A minibinder against the bacterial growth inhibitor PemK

The starting design was an 89-residue minibinder that laid one face of its β-sheet across a helix near the C-terminus of its target, the bacterial growth inhibitor PemK. Nothing was measured at the bench: all structures and outcomes described here were predicted by computation.

Target sequence: MKRGDIVIVAMRGDYGKPRPALVVQSDLFEQHPSVTVAPITSDVRSELPLFRLDLPPSETNGVHRPSQVMIDKLVTVPRHKISSTVGHVNDTDMVRVTRALMVWLGVA

Starting binder sequence: NKRRRFRMFATVIYFRGRRYRAFVISQGNAIDVILTVYVDGKRLVFFFDLKDGKLIEASSLRGEEVTEEVYEVFRIALKRFRRWVRENQ

Predicted complex (target, then binder):
């Protein structure tokens, strides 16, 4: 499991269902018992363009519907809550994720 | 088994009396440049997306015009990043 992987996570939220999420945590901390992720939603919203990054479906990312990565909803979960890896985000989208995180967290 | 190297570079550019903060984020063939500057007490944020060395898009956080000055600062930031990469191979 590496930064940029899309994983299935049991997270607290709407309906309690397992949800896709993007691993944003540095690979430097792969031995840490928890992992920080950005949830992925198919409830696409146009009014939050920087904080919701479009993720079109592809075979590589394992997403089946037009979706968004929710940069404004970061969550840290224990690793045992991750059931599988379903794909990964390409370099172009991952650079945009990193950009959005820097703006959201006040670094940029 | 080639690993795509993630790089982040930061620099400050003074241009025509304004202080720009520049962050360059790269991974593989993708580069994104973030420029921030204060103008009349407002913080402006600009984005430049590159792939395979070519500019794909220039934009701003709140829809501000990407002026010729901002493009010049972007070019300076990118040149400094590329120099830094060469010197740190």
């Amino acid at each position: 499991m590496k930064r940029g992987d899309i994983v299935i996570v049991a997270m607290r939220g709407d309906y309690g269902k397992p949800r896709p999420a993007l691993v944003v945590q540095s690979d430097l901390f792969e031995q840490h018992p928890s992992v920080t992720v950005a949830p992925i939603t198919s409830d696409v919203r146009s009014e939050l363009p920087l904080f919701r990054l479009d993720l079109p479906p592809s075979e590589t990312n394992g997403v089946h519907r037009p979706s968004q990565v929710m940069i404004d909803k970061l969550v840290t979960v224990p690793r045992h809550k991750i059931s599988s890896t379903v794909g990964h985000v390409n370099d172009t989208d991952m650079v945009r994720v990193t950009r959005a995180l820097m703006v959201w967290l006040g670094v940029a | 088994n080639k690993r795509r190297r993630f790089r982040m570079f930061a620099t400050v550019i003074y241009f025509r009396g304004r202080r720009y903060r520049a962050f360059v984020i790269s991974q593989g063939n993708a580069i994104d440049v973030i420029l921030t500057v204060y103008v009349d007490g407002k913080r402006l944020v600009f984005f430049f997306d590159l792939k395979d060395g070519k500019l794909i898009e220039a934009s701003s956080l709140r829809g501000e015009e990407v002026t010729e000055e901002v493009y010049e600062v972007f070019r300076i930031a990118l040149k400094r990043f590329r120099r830094w990469v060469r010197e740190n191979q």

At one end of the helix, binder residues R4, Q27 and A30 gathered around target D91 and T92. At the other, binder M8, F23, I25 and I34 surrounded target M102, and binder R43 hydrogen-bonded to the backbone of the target's terminal A108. In between, binder F6 touched target T98, binder F47 lay against target R99 and V103, and the binder's D32, D49 and E57 formed salt bridges with the target's arginine pair, R96 and R99. Each step was made on the best design so far, called the baseline, and compared with it.

The first step, G28→R + R43→I, gave a binder predicted to be far looser than the baseline. Binder G28 had sat in a loop grazing target D91, and R43 had offered target A108 a hydrogen bond that an isoleucine side chain cannot make. The variant could not be placed reliably on the target, so its contacts offered no explanation.

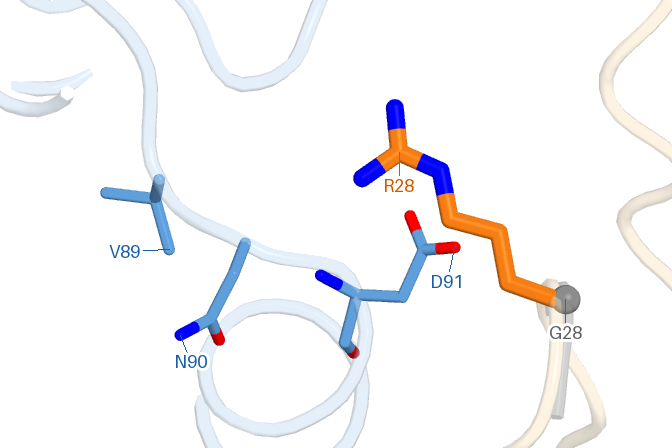
G28→R is overlaid on the earlier design's pose near target V89, N90 and D91, with the old residue in gray, the new in orange and the target's in blue. Each close-up shows one of several predicted models, with close polar atoms joined by dashes; some don't hold up in repeat predictions, and the text doesn't count them.

It would seem that D49→L left predicted affinity far higher. The aspartate, on the binder's fourth strand, had formed salt bridges with target R96 and R99. Leucine instead rested against R96, and new contacts appeared nearby: binder Q27 with target M94, A30 with target D91, and K51 with target T92. An arginine has a hydrocarbon stem as well as a charged tip, and this site apparently rewarded nonpolar packing more than charge pairing. The variant became the baseline.

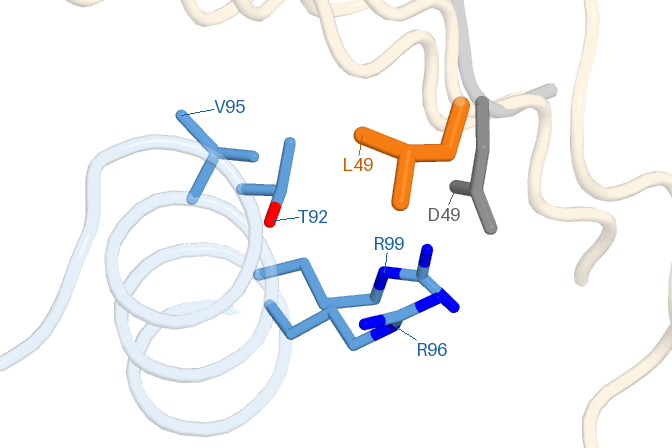
D49→L is shown with target T92, V95, R96 and R99.

Modelled binding after N29→D + D32→G + V45→L was stronger. Binder D29 made a backbone hydrogen bond to target D91, despite their like charges. G32, on the third strand, gave up the salt bridge to target R99 and most of the contact with V95, while L45 reached target V103, which the shorter valine had not steadily touched. No mutation could be credited separately, and all three were carried forward.

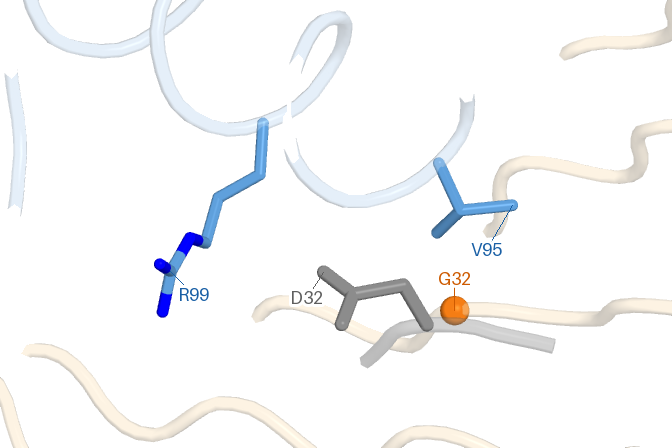
D32→G is shown with target V95 and R99.

R43→L + L45→F was expected to lower affinity. Binder L43 lost the hydrogen bond to target A108, and F45 only skimmed target V103 and A108, whereas leucine had sat firmly on V103. Either loss on the fourth strand could have been responsible, and neither mutation was kept.

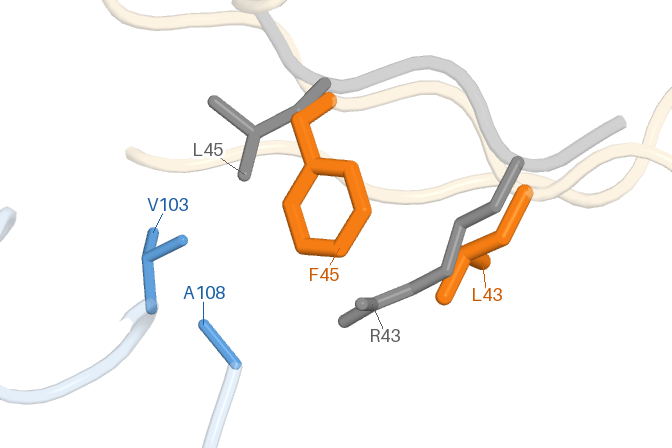
R43→L and L45→F are shown with target V103 and A108.

With R43→Y alone, the binder was predicted to be on par with the baseline. Tyrosine preserved the hydrogen bond to the backbone of target A108, although binder I34 lost touch with that residue. This suggested that position 43 could do without a positive charge if it still offered a hydrogen bond. The baseline kept its arginine.

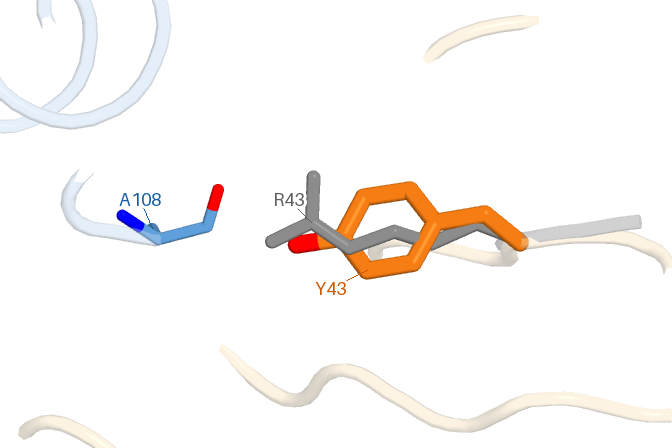
R43→Y is shown with target A108.

R43→K seemed to leave computed affinity about where it was. Lysine, also long and able to donate a hydrogen bond, reached the backbone of target A108 as arginine and tyrosine had. The baseline was unchanged.

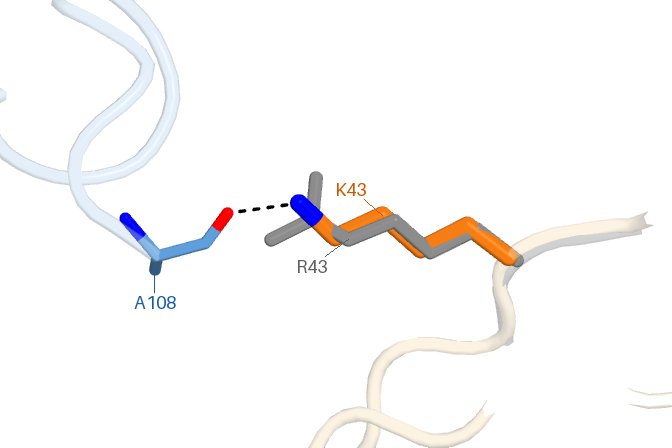
R43→K is shown with target A108.

Binding after I34→Y + L61→V was predicted to be much weaker. On the third strand, binder I34 had touched target R99, M102 and A108, and tyrosine traded M102 for V103. Binder loop residue 61 met target L50 as either leucine or valine. The contacts thus pointed to a poor fit for the bulky ring, though it was not tested alone, and the pair was dropped.

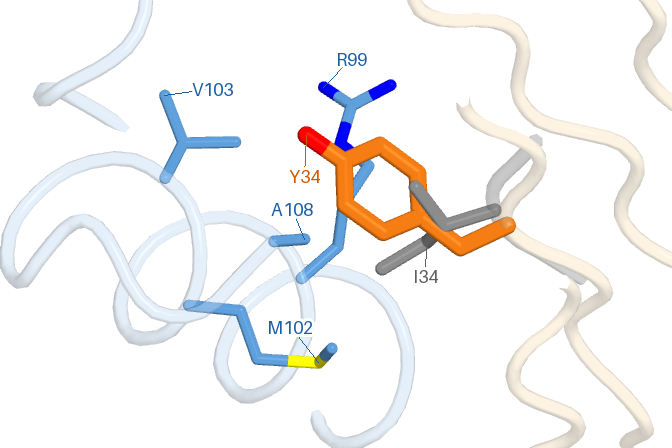
I34→Y is shown with target R99, M102, V103 and A108.

Q27→R + R43→I was expected to lower affinity sharply. Binder R27 stayed against target D91 and M94, adding a salt bridge to D91 and a hydrogen bond to the backbone of target R3, but it also came close to that arginine's positive charge. Binder I43 lost the link to target A108. Repulsion, the missing link or both may have outweighed the gains, and the baseline stood.

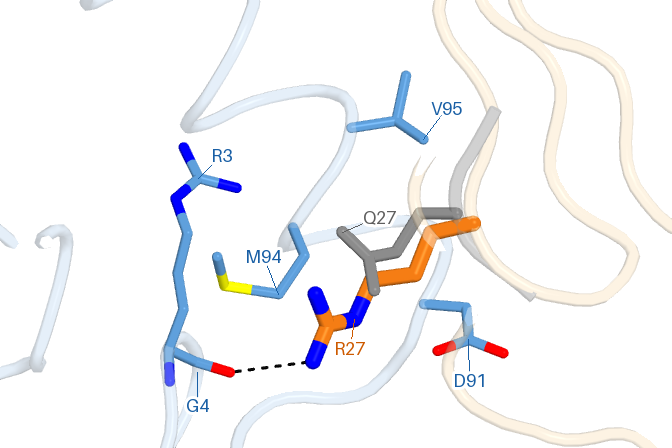
Q27→R is shown with target R3, G4, D91, M94 and V95.

T36→V + R43→K gave a binder predicted to be tighter than the baseline. Binder T36, on the third strand, had only brushed target A108. Valine, with a methyl in place of the hydroxyl, settled against it. K43 retained the hydrogen bond to target A108, and binder F47 gained contact with target R96. Since R43→K alone had been neutral, the valine probably supplied the benefit. Both mutations entered the baseline.

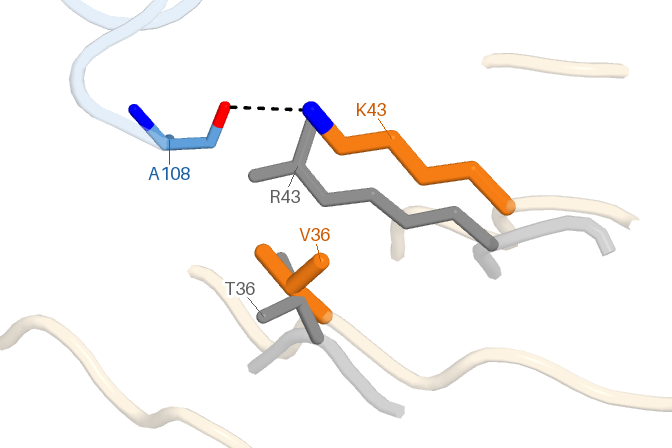
T36→V and R43→K are shown with target A108.

It would seem that R3→V + E57→L in the binder left predicted affinity lower. Binder position 3 had no lasting contact with the target before or after. On the fifth strand, however, E57 had formed a salt bridge with target R96, and leucine put nothing in its place. That loss was the likelier cause, and the variant was set aside.

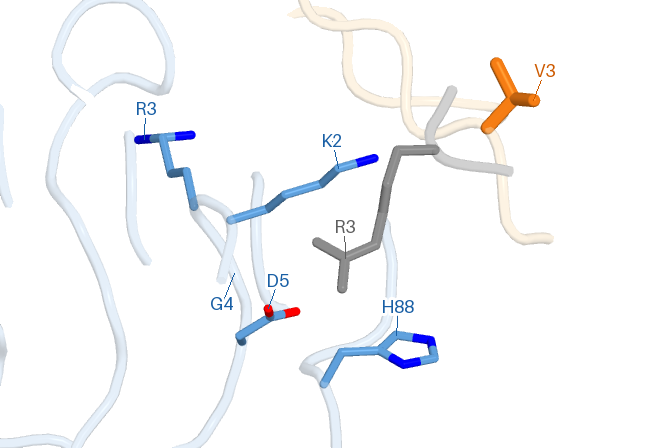
The binder's R3→V is shown with target K2, R3, G4, D5 and H88.

Computed binding after I25→V + G32→Q was weaker. From the second strand, binder I25 had spanned target V95, T98, R99 and M102, whereas valine, one carbon smaller, held only T98. Q32 came to lie against target V95 and R99, but binder F47 lost target V95 and R96. The glutamine may have crowded its neighbours or simply failed to make up for the smaller valine. Neither was retained.

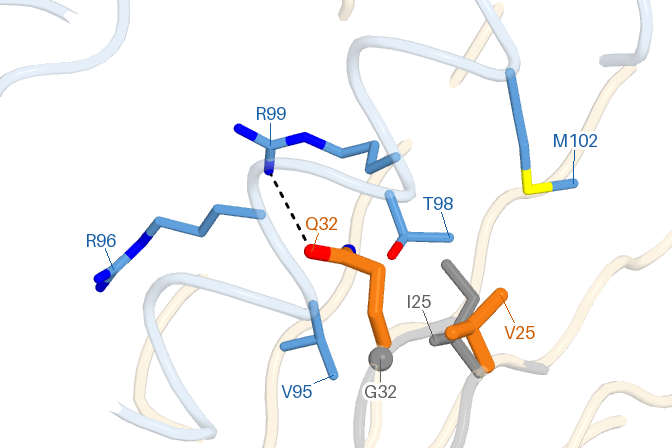
I25→V and G32→Q are shown with target V95, R96, T98, R99 and M102.

E57→M on its own was expected to lower affinity greatly. The salt bridge to target R96 vanished, and methionine scarcely reached target R99. Binder I25 lost target V95, while F47 shifted from target V95 and R96 toward V103. Together with the earlier leucine variant, this implied that the glutamate helped hold the sheet in place on the helix. E57 stayed.

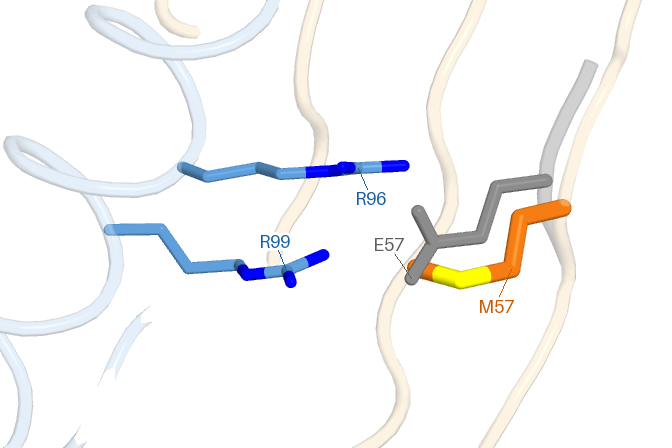
E57→M is shown with target R96 and R99.

With V36→Y, the binder was modelled as looser than the baseline. Tyrosine lost the valine's contact with target A108 and found no steady substitute, while binder I25 and L49 each lost part of their hold on the helix. Of threonine, valine and tyrosine, the compact nonpolar residue appeared to fit best, and it was kept.

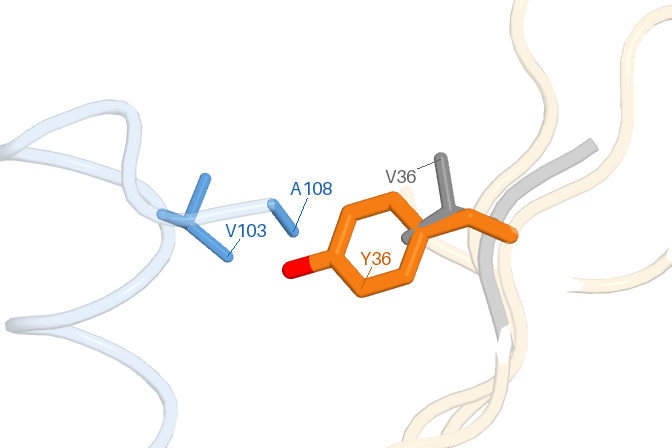
V36→Y is shown with target V103 and A108.

I34→E + F47→E seemed to leave predicted affinity far lower. Both glutamates touched target R99, and binder E47 and E57 formed salt bridges with it. Yet position 34 no longer covered target M102, nor position 47 target V95 and R96. As at position 49, charge pairing appeared a poor exchange for nonpolar packing, and the pair was rejected.

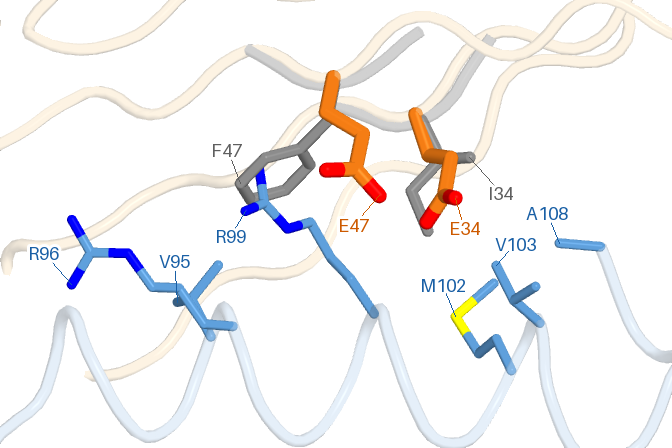
I34→E and F47→E are shown with target V95, R96, R99, M102, V103 and A108.

Binding after L49→Y was computed to be much weaker. Leucine had nestled among target T92, V95 and R96. Tyrosine kept the latter two and hydrogen-bonded to the backbone of T92, but its neighbours rearranged: binder Q27 lost target M94, A30 exchanged target D91 for V95, and F47 exchanged target V95 for V103. The ring was probably too large for the site, and leucine remained.

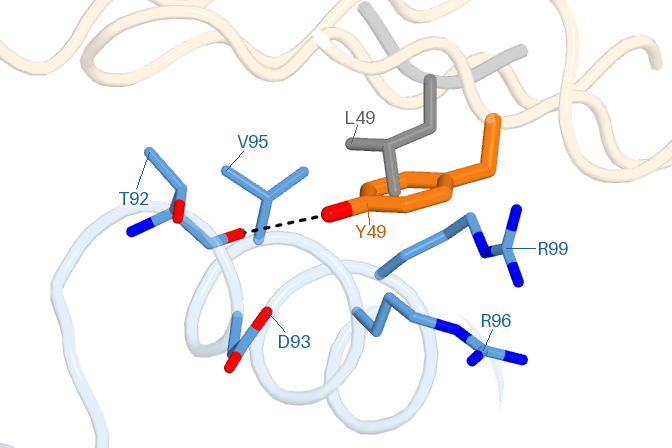
L49→Y is shown with target T92, D93, V95, R96 and R99.

F6→D was expected to leave affinity essentially intact. Binder F6, on the first strand, had leaned on target T98, whereas aspartate made no steady contact. Binder I25 and Q27 also lost some packing, while Q27 gained a hydrogen bond to target D91. The contacts did not clearly explain why these losses cost so little. The mutation was not adopted.

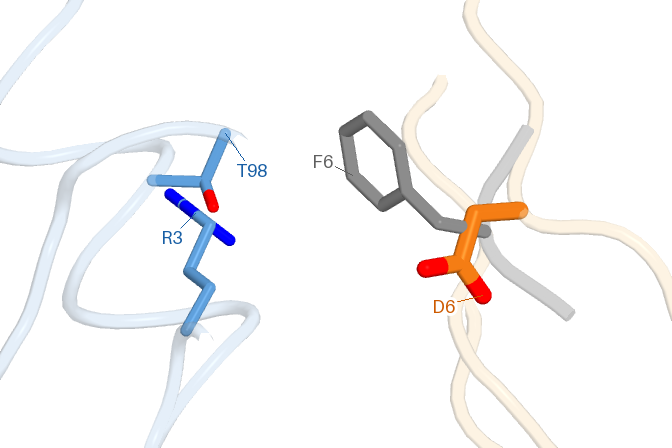
F6→D is shown with target R3 and T98.

G28→Y gave a binder predicted to be about level with the baseline. Tyrosine lay against target D91, which glycine had hardly reached, and binder Q27 gained a hydrogen bond to the same residue. Meanwhile F6 lost target T98 and Q27 lost target M94. Gains and losses may have cancelled, and the baseline kept its glycine.

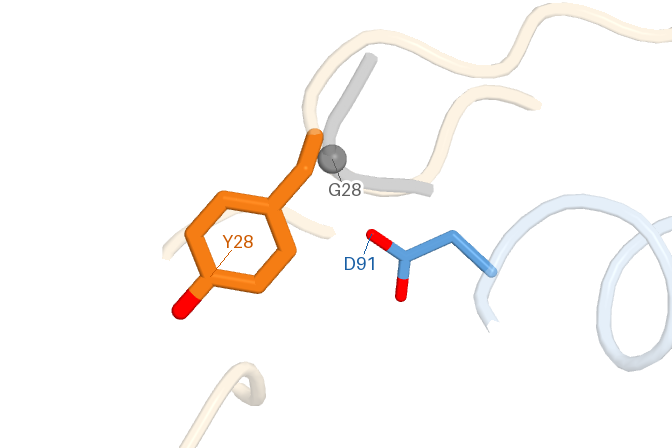
G28→Y is shown with target D91.

It would seem that R3→K + L49→G in the binder left modelled affinity far lower. Binder position 3 again made no steady contact. Glycine at 49 surrendered the packing against target T92, V95 and R96, and binder I25 and F47 both lost target V95. Removal of the leucine side chain was the probable cause, and the variant was discarded.

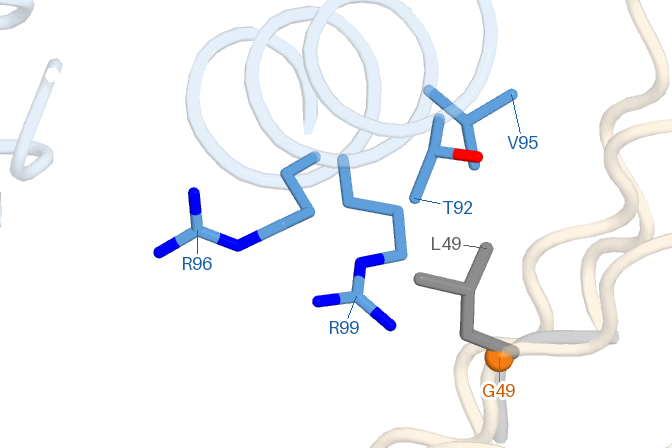
L49→G is shown with target T92, V95, R96 and R99.

The best design overall was the baseline set at the ninth step, carrying N29→D + D32→G + T36→V + R43→K + V45→L + D49→L. It was predicted to bind far more tightly than the starting design, through a confidently modelled interface.

Final binder sequence: NKRRRFRMFATVIYFRGRRYRAFVISQGDAIGVILVVYVDGKKLLFFFLLKDGKLIEASSLRGEEVTEEVYEVFRIALKRFRRWVRENQ

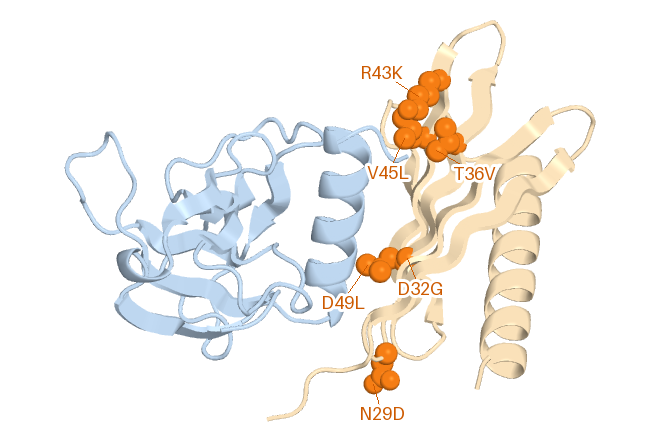
The whole final complex is shown with the target in pale blue, the binder in pale orange and the side chains that differ from the start as orange spheres.

Against PemK, the predictions favored a largely nonpolar sheet face fitted closely to the helix, even beside target R96 and R99. The clearest case was binder position 49, where leucine outperformed aspartate and tyrosine, and a variant with glycine fared poorly. Binder I25, I34 and F47 covered the stretch from target V95 to M102, supported by M8 and F23, which were never varied. Variants that shortened 25, enlarged 34 or made 34 and 47 acidic all lost predicted affinity, although each involved paired mutations. The binder's D29, G32 and L45 were favored as a group.

Around that core, the predictions favored glutamate at binder position 57 to pair with target R96, a small nonpolar side chain at 36 against target A108, and probably a long hydrogen-bond donor at 43 for the backbone of that same residue. Binder positions 6 and 28 each tolerated a substantial change. The things to avoid were aromatic bulk at 34, 36 or 49, nonpolar replacements for the polar links at 57 and probably 43, and salt bridges gained at the expense of central packing.